# Swapping side chains on a minibinder for a carboxymuconolactone decarboxylase-like protein

A tryptophan on a helix is the landmark of this site on a bacterial carboxymuconolactone decarboxylase-like domain-containing protein. It shares the surface with leucines, an isoleucine, several lysines and two acidic residues.

Target sequence: MFQVHTEATAPEISKPLLEQAKKNLGMIPNLERVMAESPALLEGYVHLWELFDTTSLSPIERQVVYQTANFENQCEYCVPWHTKLAQIAGMAPNEIQALRQGEKLEDPRLEVLRQFTKSLILNRGKIVEAELKAFFAAGYSNQHALEVILGIAVKTMSNYTNSIAGTPLDKAVEKLRWKKPIISIQTNTDTV

The starting design is a three-helix minibinder of 64 residues: ETFREIIKRIAQRLLKYFYEKGDNENVRLVIAFLIVVDEDDLSDEEIFEIFKRVIRRIIENLRR

Folding the sequences together gives this model.
Amino acid sequence: MFQVHTEATAPEISKPLLEQAKKNLGMIPNLERVMAESPALLEGYVHLWELFDTTSLSPIERQVVYQTANFENQCEYCVPWHTKLAQIAGMAPNEIQALRQGEKLEDPRLEVLRQFTKSLILNRGKIVEAELKAFFAAGYSNQHALEVILGIAVKTMSNYTNSIAGTPLDKAVEKLRWKKPIISIQTNTDTV
Amino acid sequence: ETFREIIKRIAQRLLKYFYEKGDNENVRLVIAFLIVVDEDDLSDEEIFEIFKRVIRRIIENLRR
């Protein structure tokens, strides 16, 4: 249904963007190969990613925002990639594992960031006042709040693309494969 | 302590340095290396050749 393009098969407008990805990451992620069908989507994704890299959030905080979005959107393609990128950013292994499991982070400031990001996603931007107050009380600013929205936008593009396309996982992160949790209705009823 | 663990640690220190400098071009070069350093399909010799190439490009960038 959706093609995983090569540099040779991609639309002409997309080819320089794929070449840029190769230069930036040492390879072309399958996500960008799929996005290449729409030069506009690929260009927007790459550009917003680059802008997010310039935000006032730290490299570790940027990965908290990204991986929170990946977990909440259940993206089996993005969670492995951002596990690797969080490792590269120097995030502590216990925090990396907590993000993969959707669990509370040990660093209180990072946990506030995670909760703020999660709440924005789950509530479609309609967060409760207490969450916003907690975000500011942790030392984050209005600028940080807006920058979290930018990171969510980046991952919306990737998470939604991967969801509809079934993007195959890249070999570079194959060992970090992640399965989305199975949501089930549990009752504690005894039998017999 | 393996050869790759040593090289990976050096690369991680370079990454921190370039993050602190805001040197995004060199940040990207080091990230690209750190993505491949754990590849099982590449020998330690191949990894070292890639590392040397990355260092050469960093030096070129710093010279402008």

Every structure and every shift in binding described here comes from computation, not from measurement. Swaps are always in the binder, and each design is compared with its parent, the best design up to that point.

## Tyr19Met + Arg28Leu

What does Tyr19Met + Arg28Leu, spanning helices 1 and 2, do? Computed binding goes down sharply. In the parent, Tyr19 rests on target Pro59, while Arg28 grazes target Asn24 and Glu50. The new design cannot be placed reliably on the target, so its contacts offer no explanation.

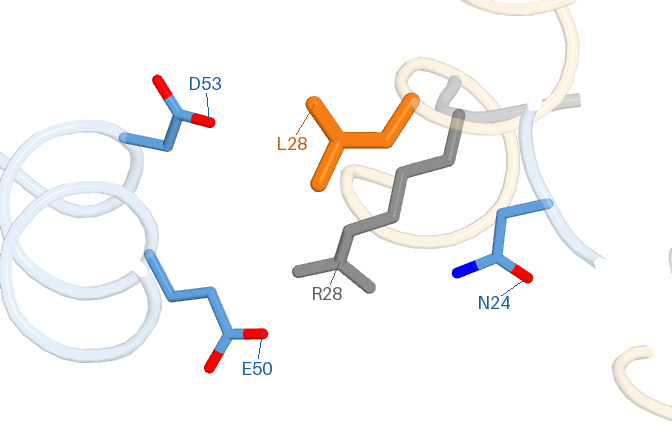
Arg28Leu is shown near target Asn24, Glu50 and Asp53, with the old side chain gray, the new one orange and target residues blue. Only one of the repeated predictions is pictured each time, with dashes for its possible hydrogen bonds; the description keeps to bonds found in a majority of the models.

## Ala32Phe + Ile35Val

How does helix 2 take Ala32Phe + Ile35Val? Computed binding goes down. Phe32 lies against target Leu25, as the alanine does. Binder Ile35 spans target Leu25 and Trp81, but valine, one carbon smaller, keeps only Trp81. Either swap could be responsible.

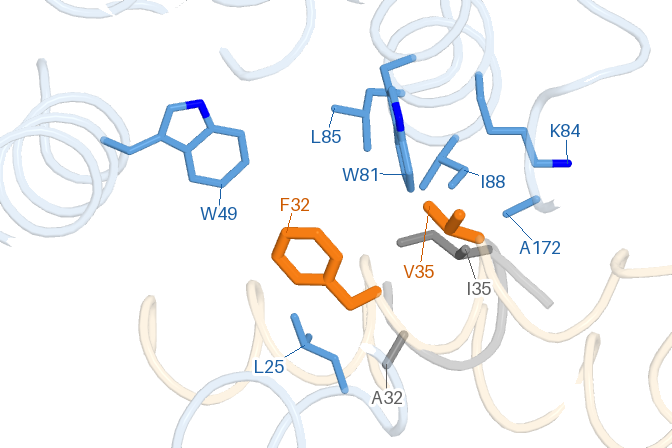
Ala32Phe + Ile35Val appears among target residues including Leu25 and Trp81.

## Arg57Asp

What follows when Arg57Asp reverses a charge in helix 3? Computed binding goes up greatly, and this design becomes the parent. Neither side chain holds a lasting contact with the target, so contacts do not explain the gain. A more negative binder may suit a lysine-rich site, or the swap may affect the binder's own fold.

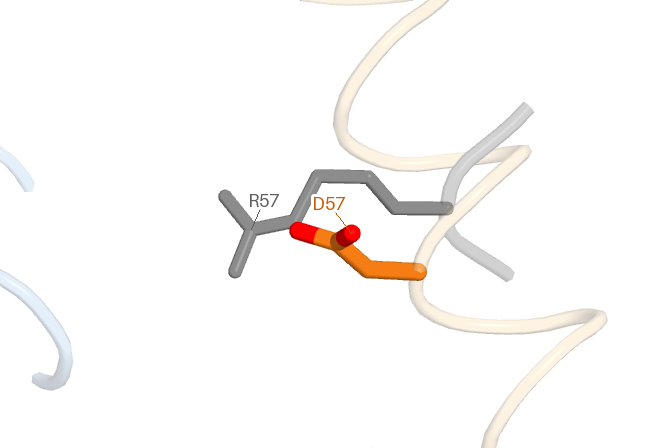
Arg57Asp is shown with no target residue near enough to draw.

## Arg28Ser + Leu34Phe

Where does Arg28Ser + Leu34Phe, in helix 2, lead? It brings computed binding far down. Ser28 still meets target Asn24 but lacks the charge for arginine's salt bridge to target Asp53. Phe34, like leucine, sits against target Ile88. Binder Gln12 gains a hydrogen bond to that residue's backbone and binder Ile31 settles against it, while binder Asp41 loses its bridge to target Lys171. The missing charge pairs plausibly outweigh the additions.

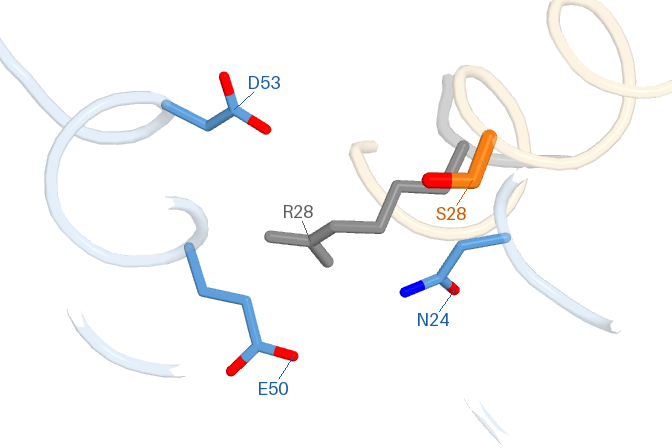
Arg28Ser is drawn beside target Asn24, Glu50 and Asp53.

## Asp40Arg

What happens with Asp40Arg, in the loop after helix 2? Computed binding drops steeply. Binder Asp40 forms a salt bridge with target Lys175, whereas arginine brings a positive charge close to that lysine, probably turning attraction into repulsion. Binder Ile31 gains contact with target Ile88, and binder Val36 leaves target Gly26.

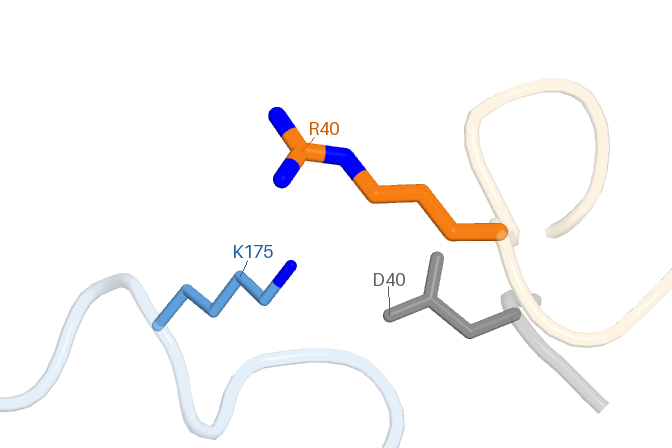
Asp40Arg is shown with target Lys175.

## Tyr19Asp

How does Tyr19Asp fare in helix 1? It sends computed binding down a long way. Tyrosine's ring offers a broad surface to target Pro59, which the short, charged aspartate hardly reaches. Losing that nonpolar contact is a likely cause, and binder Val36 also comes away from target Gly26.

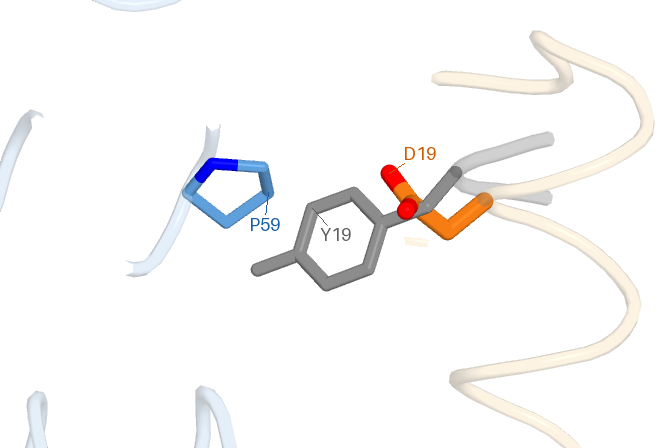
Tyr19Asp is seen next to target Pro59.

## Ile35Gly

What if Ile35Gly removes a side chain from helix 2? The fall in computed binding is large. In the parent, Ile35 nestles among target Leu25, Trp81 and Leu85, but with glycine no dependable binding arrangement emerges. Glycine presumably leaves this hydrophobic patch uncovered, and its flexibility may also loosen the helix.

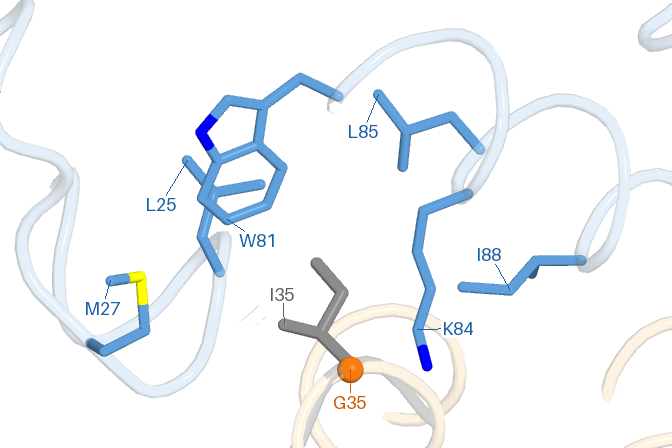
Ile35Gly is laid onto the parent's pose, among target residues including Leu25, Trp81 and Leu85.

## Ile31Met + Ala32Arg

What comes of longer side chains in helix 2, with Ile31Met + Ala32Arg? Computed binding goes down heavily. Met31 leans on target Ile88, where isoleucine only skims target Leu85 and Ile88. Arg32 keeps alanine's contact with target Leu25, reaches target Gly26 and hydrogen bonds to the backbone of target Lys23. Binder Val36 loses its hold on Gly26, but the contacts do not readily explain so large a drop.

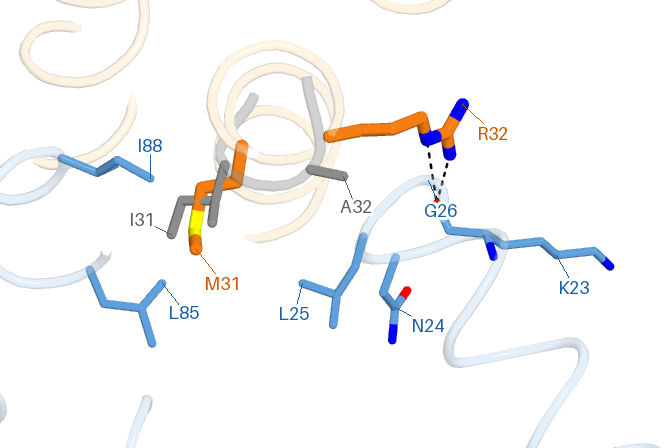
Ile31Met + Ala32Arg is drawn with target residues including Lys23, Leu25, Gly26 and Ile88.

## Glu39Leu + Asp40Arg

How does the loop respond to Glu39Leu + Asp40Arg? Computed binding ends up far below the parent's. Glu39 only brushes target Lys171 and Ala172, while leucine fits against target Met27 and Ala172. Arg40, however, finds no stable partner in place of the bridge to target Lys175. Binder Asp41 also parts from target Lys171, and binder Ala32 from target Leu25. The new nonpolar contacts seem a poor trade for the salt bridges.

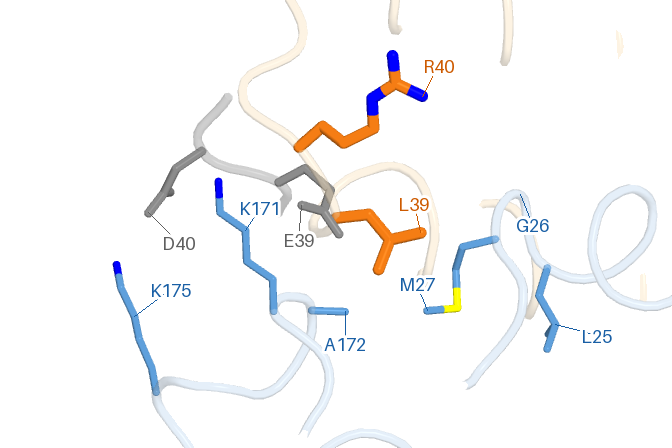
Glu39Leu + Asp40Arg appears near target residues including Met27, Lys171, Ala172 and Lys175.

## Ala32Gly

What if Ala32Gly removes a methyl group from helix 2? Computed binding stays about level, and the parent is kept. Alanine's contact with target Leu25 fades to a light touch on target Asn24 and Leu25, while binder Ile31 picks up target Ile88. The methyl group apparently contributes little, or the new contact offsets its loss.

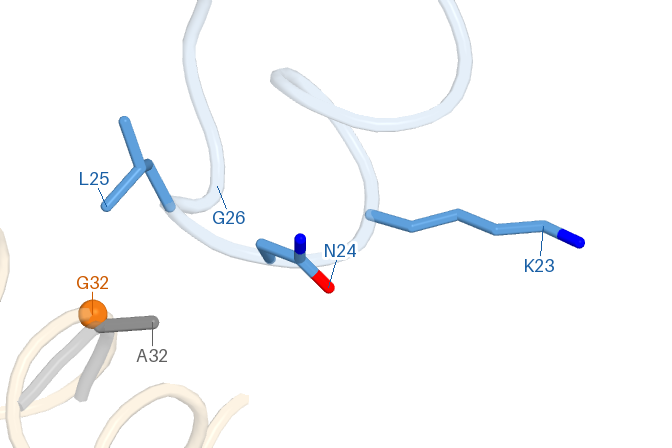
Ala32Gly is shown beside target Lys23, Asn24, Leu25 and Gly26.

## Glu39Arg

Which way does the loop swap Glu39Arg move computed binding? It goes down. Arginine lies against target Ala172, where glutamate makes only glancing contact with target Lys171 and Ala172, and binder Val36 slips off target Gly26. A positive side chain may be unwelcome so near the target's lysines.

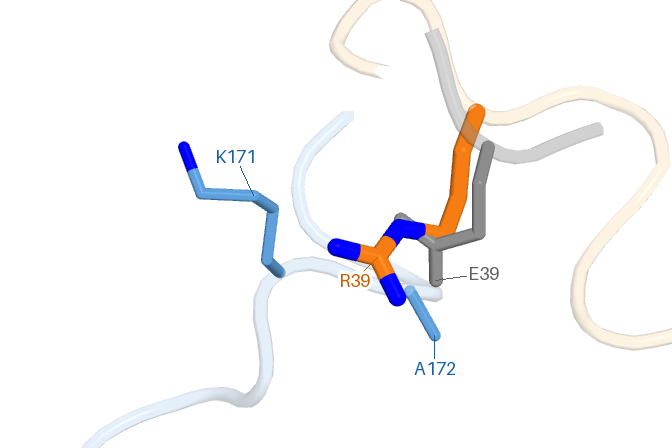
Glu39Arg is drawn with target Lys171 and Ala172.

## Asp40Tyr + Asp41Gln

What is the effect of neutral loop residues, as in Asp40Tyr + Asp41Gln? Computed binding goes down by a wide margin. The aspartates' bridges to target Lys175 and Lys171 both vanish: Tyr40 just grazes target Gly26 and Met27, and Gln41 has no regular partner. Binder Ile35 adds contact with target Met27, and binder Asp38 with target Lys84 and Ala172, but this apparently cannot replace the charge pairing.

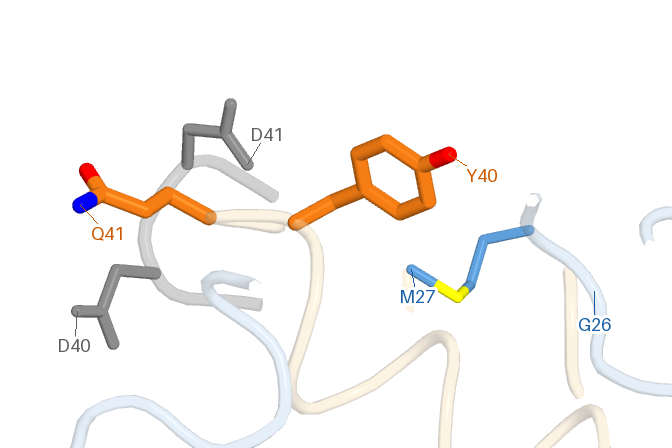
Asp40Tyr + Asp41Gln is shown near target Gly26 and Met27, with the parent laid onto the new pose.

## Lys21Arg

How does Lys21Arg in helix 1 compare with the parent? Computed binding is essentially unchanged, and the swap is not carried forward. Both side chains are positive and neither engages the target consistently, so the interface probably sees little difference.

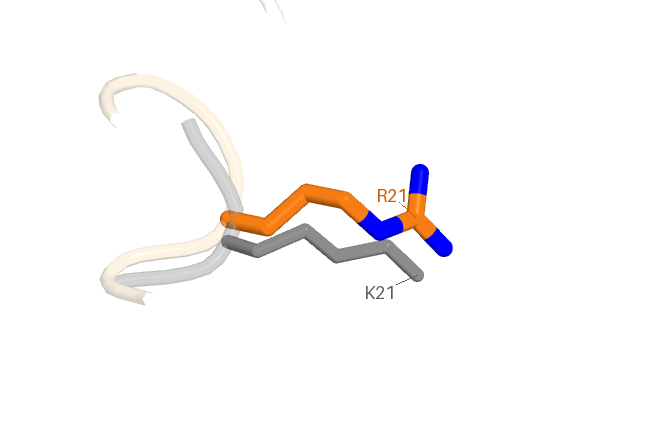
Lys21Arg appears with no target residue close enough to include.

## Ala32Thr + Ile35Tyr

What does Ala32Thr + Ile35Tyr do in helix 2? It pulls computed binding sharply down. The parent's Ala32 and Ile35 both meet target Leu25, and Ile35 also meets target Trp81 and Leu85. The new design has no trustworthy pose. Tyrosine may be too bulky or polar for this patch, though threonine could share the blame.

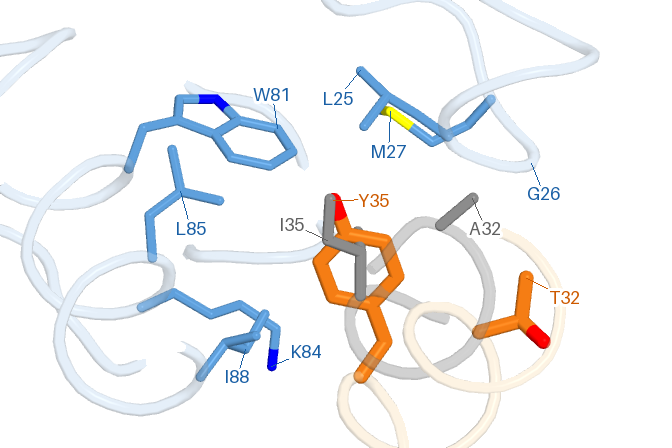
Ala32Thr + Ile35Tyr is seen among target residues including Leu25, Trp81 and Leu85.

## Ile35Val + Val36Arg

How do the adjacent helix 2 swaps Ile35Val + Val36Arg turn out? Together they lower computed binding. Val35 retains target Trp81 but gives up target Leu25 and Leu85. Where Val36 rests on target Gly26, arginine hydrogen bonds to that residue's backbone and lies along target Met27. Binder Ile31 also gains target Ile88. Thinner coverage of the hydrophobic patch may matter, but this design cannot separate the two swaps.

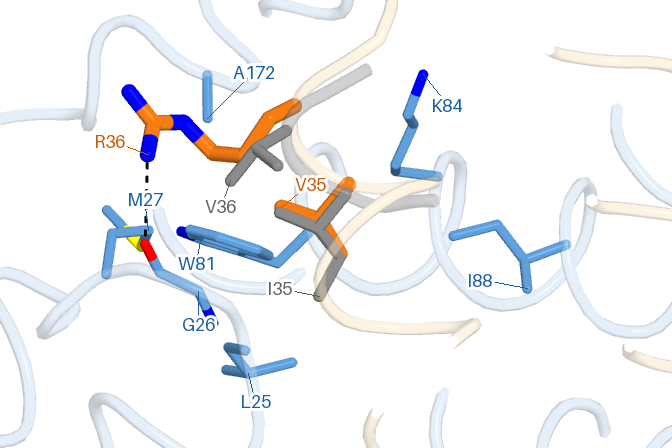
Ile35Val + Val36Arg is drawn with target residues including Leu25, Gly26, Met27 and Trp81.

## Asn24His + Val54Met

Where does Asn24His + Val54Met, in helices 2 and 3, lead? Computed binding goes up, and both swaps join Arg57Asp in a new parent. Binder Asn24 scarcely reaches target Asp53 and Thr54, whereas histidine sets its ring against Thr54. Binder Arg28 also gains a hydrogen bond to the backbone of target Glu50. Binder position 54 has no persistent target contact before or after, but methionine could act through the fold, so the credit belongs to the pair.

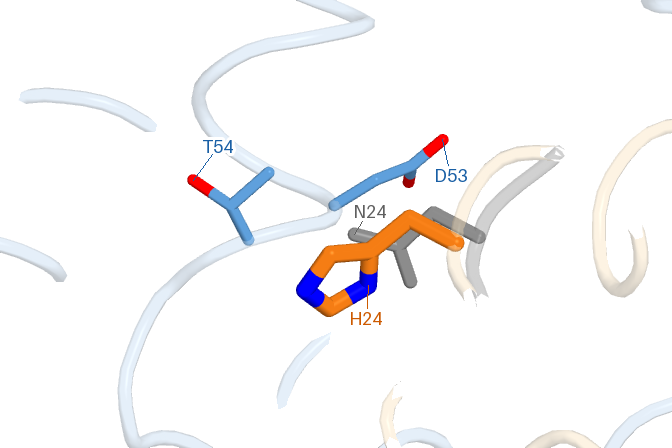
Asn24His is shown beside target Asp53 and Thr54.

## Leu34Phe

What does Leu34Phe do alone in helix 2? Computed binding goes down. Both side chains meet target Ile88, and binder Ile31 now does too, but binder Ile35 loses target Leu85. The larger ring may nudge the helix into a less favorable fit.

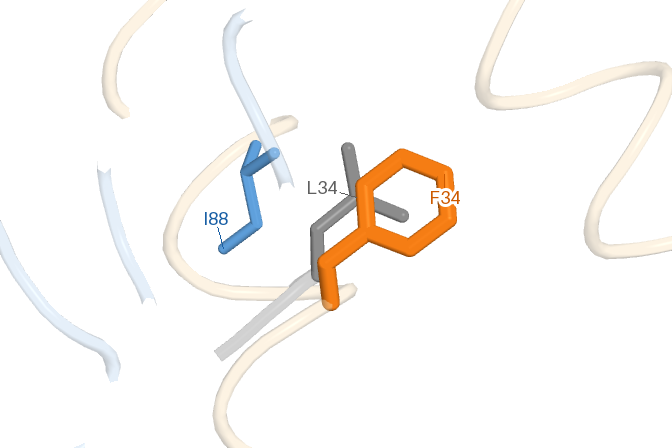
Leu34Phe appears next to target Ile88.

## Ile35Val

How does Ile35Val fare by itself in helix 2? Computed binding holds roughly steady, and the parent keeps its isoleucine. Valine retains target Leu25 and Trp81 and exchanges target Leu85 for Lys84. A smaller branched hydrophobic residue thus seems sufficient. The earlier losses involving Val35 may owe more to the accompanying swaps, although those designs have different parents.

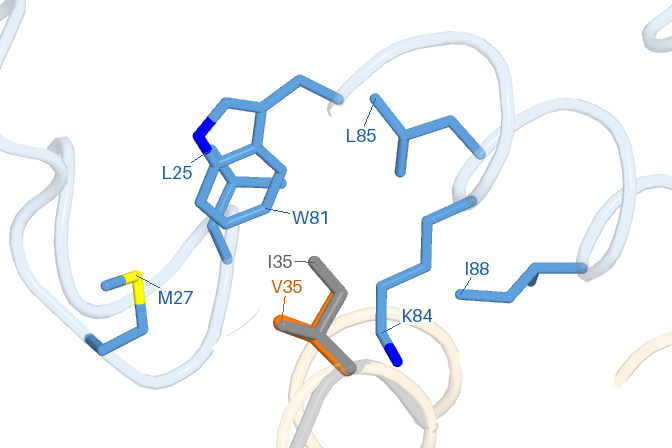
Ile35Val is shown among target residues including Leu25, Trp81, Lys84 and Leu85.

## Asn24His + Val54Met + Arg57Asp

The best design overall carries these three swaps, and its computed binding is far above that of the starting design. Its interface is predicted with confidence.

Final sequence: ETFREIIKRIAQRLLKYFYEKGDHENVRLVIAFLIVVDEDDLSDEEIFEIFKRMIRDIIENLRR

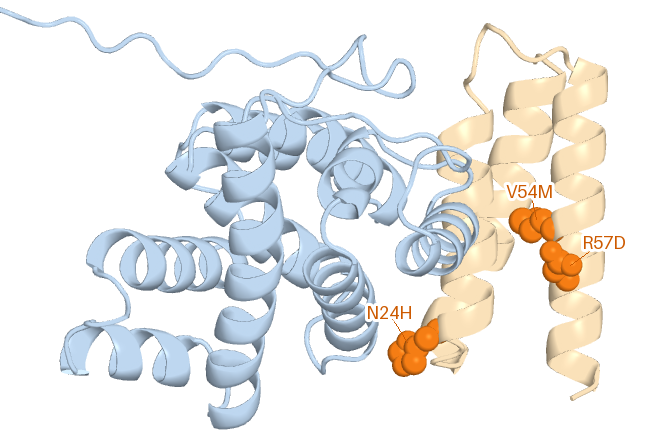
The whole final complex has the target in pale blue and the binder in pale orange, with the side chains of Asn24His + Val54Met + Arg57Asp as orange spheres.

## What this target wants from a binder

The predictions favor a hydrophobic center carried by helix 2. Binder position 35 needs a branched aliphatic side chain against target Leu25 and Trp81: isoleucine serves, as does valine in the final design, while glycine is very costly. Leucine is preferred to phenylalanine at binder position 34, which shares target Ile88 with binder Leu15. Position 32 accepts alanine or glycine, and larger residues there appear only in paired swaps that lower computed binding. In helix 1, tyrosine at position 19 suits target Pro59 far better than aspartate.

Around this center, the predictions favor complementary charges. Binder Asp38, Asp40 and Asp41 pair with target Lys84, Lys175 and Lys171, respectively, and binder Arg28 pairs with target Asp53. Binder His24, resting on target Thr54, is favored together with binder Met54, and binder Asp57 is strongly favored despite having no lasting target contact.

The predictions argue against putting arginine in the binder's acidic loop, neutralizing Asp40 and Asp41 together, or treating an added contact as an improvement in itself. Several designs touch the target in new places and still lose computed binding.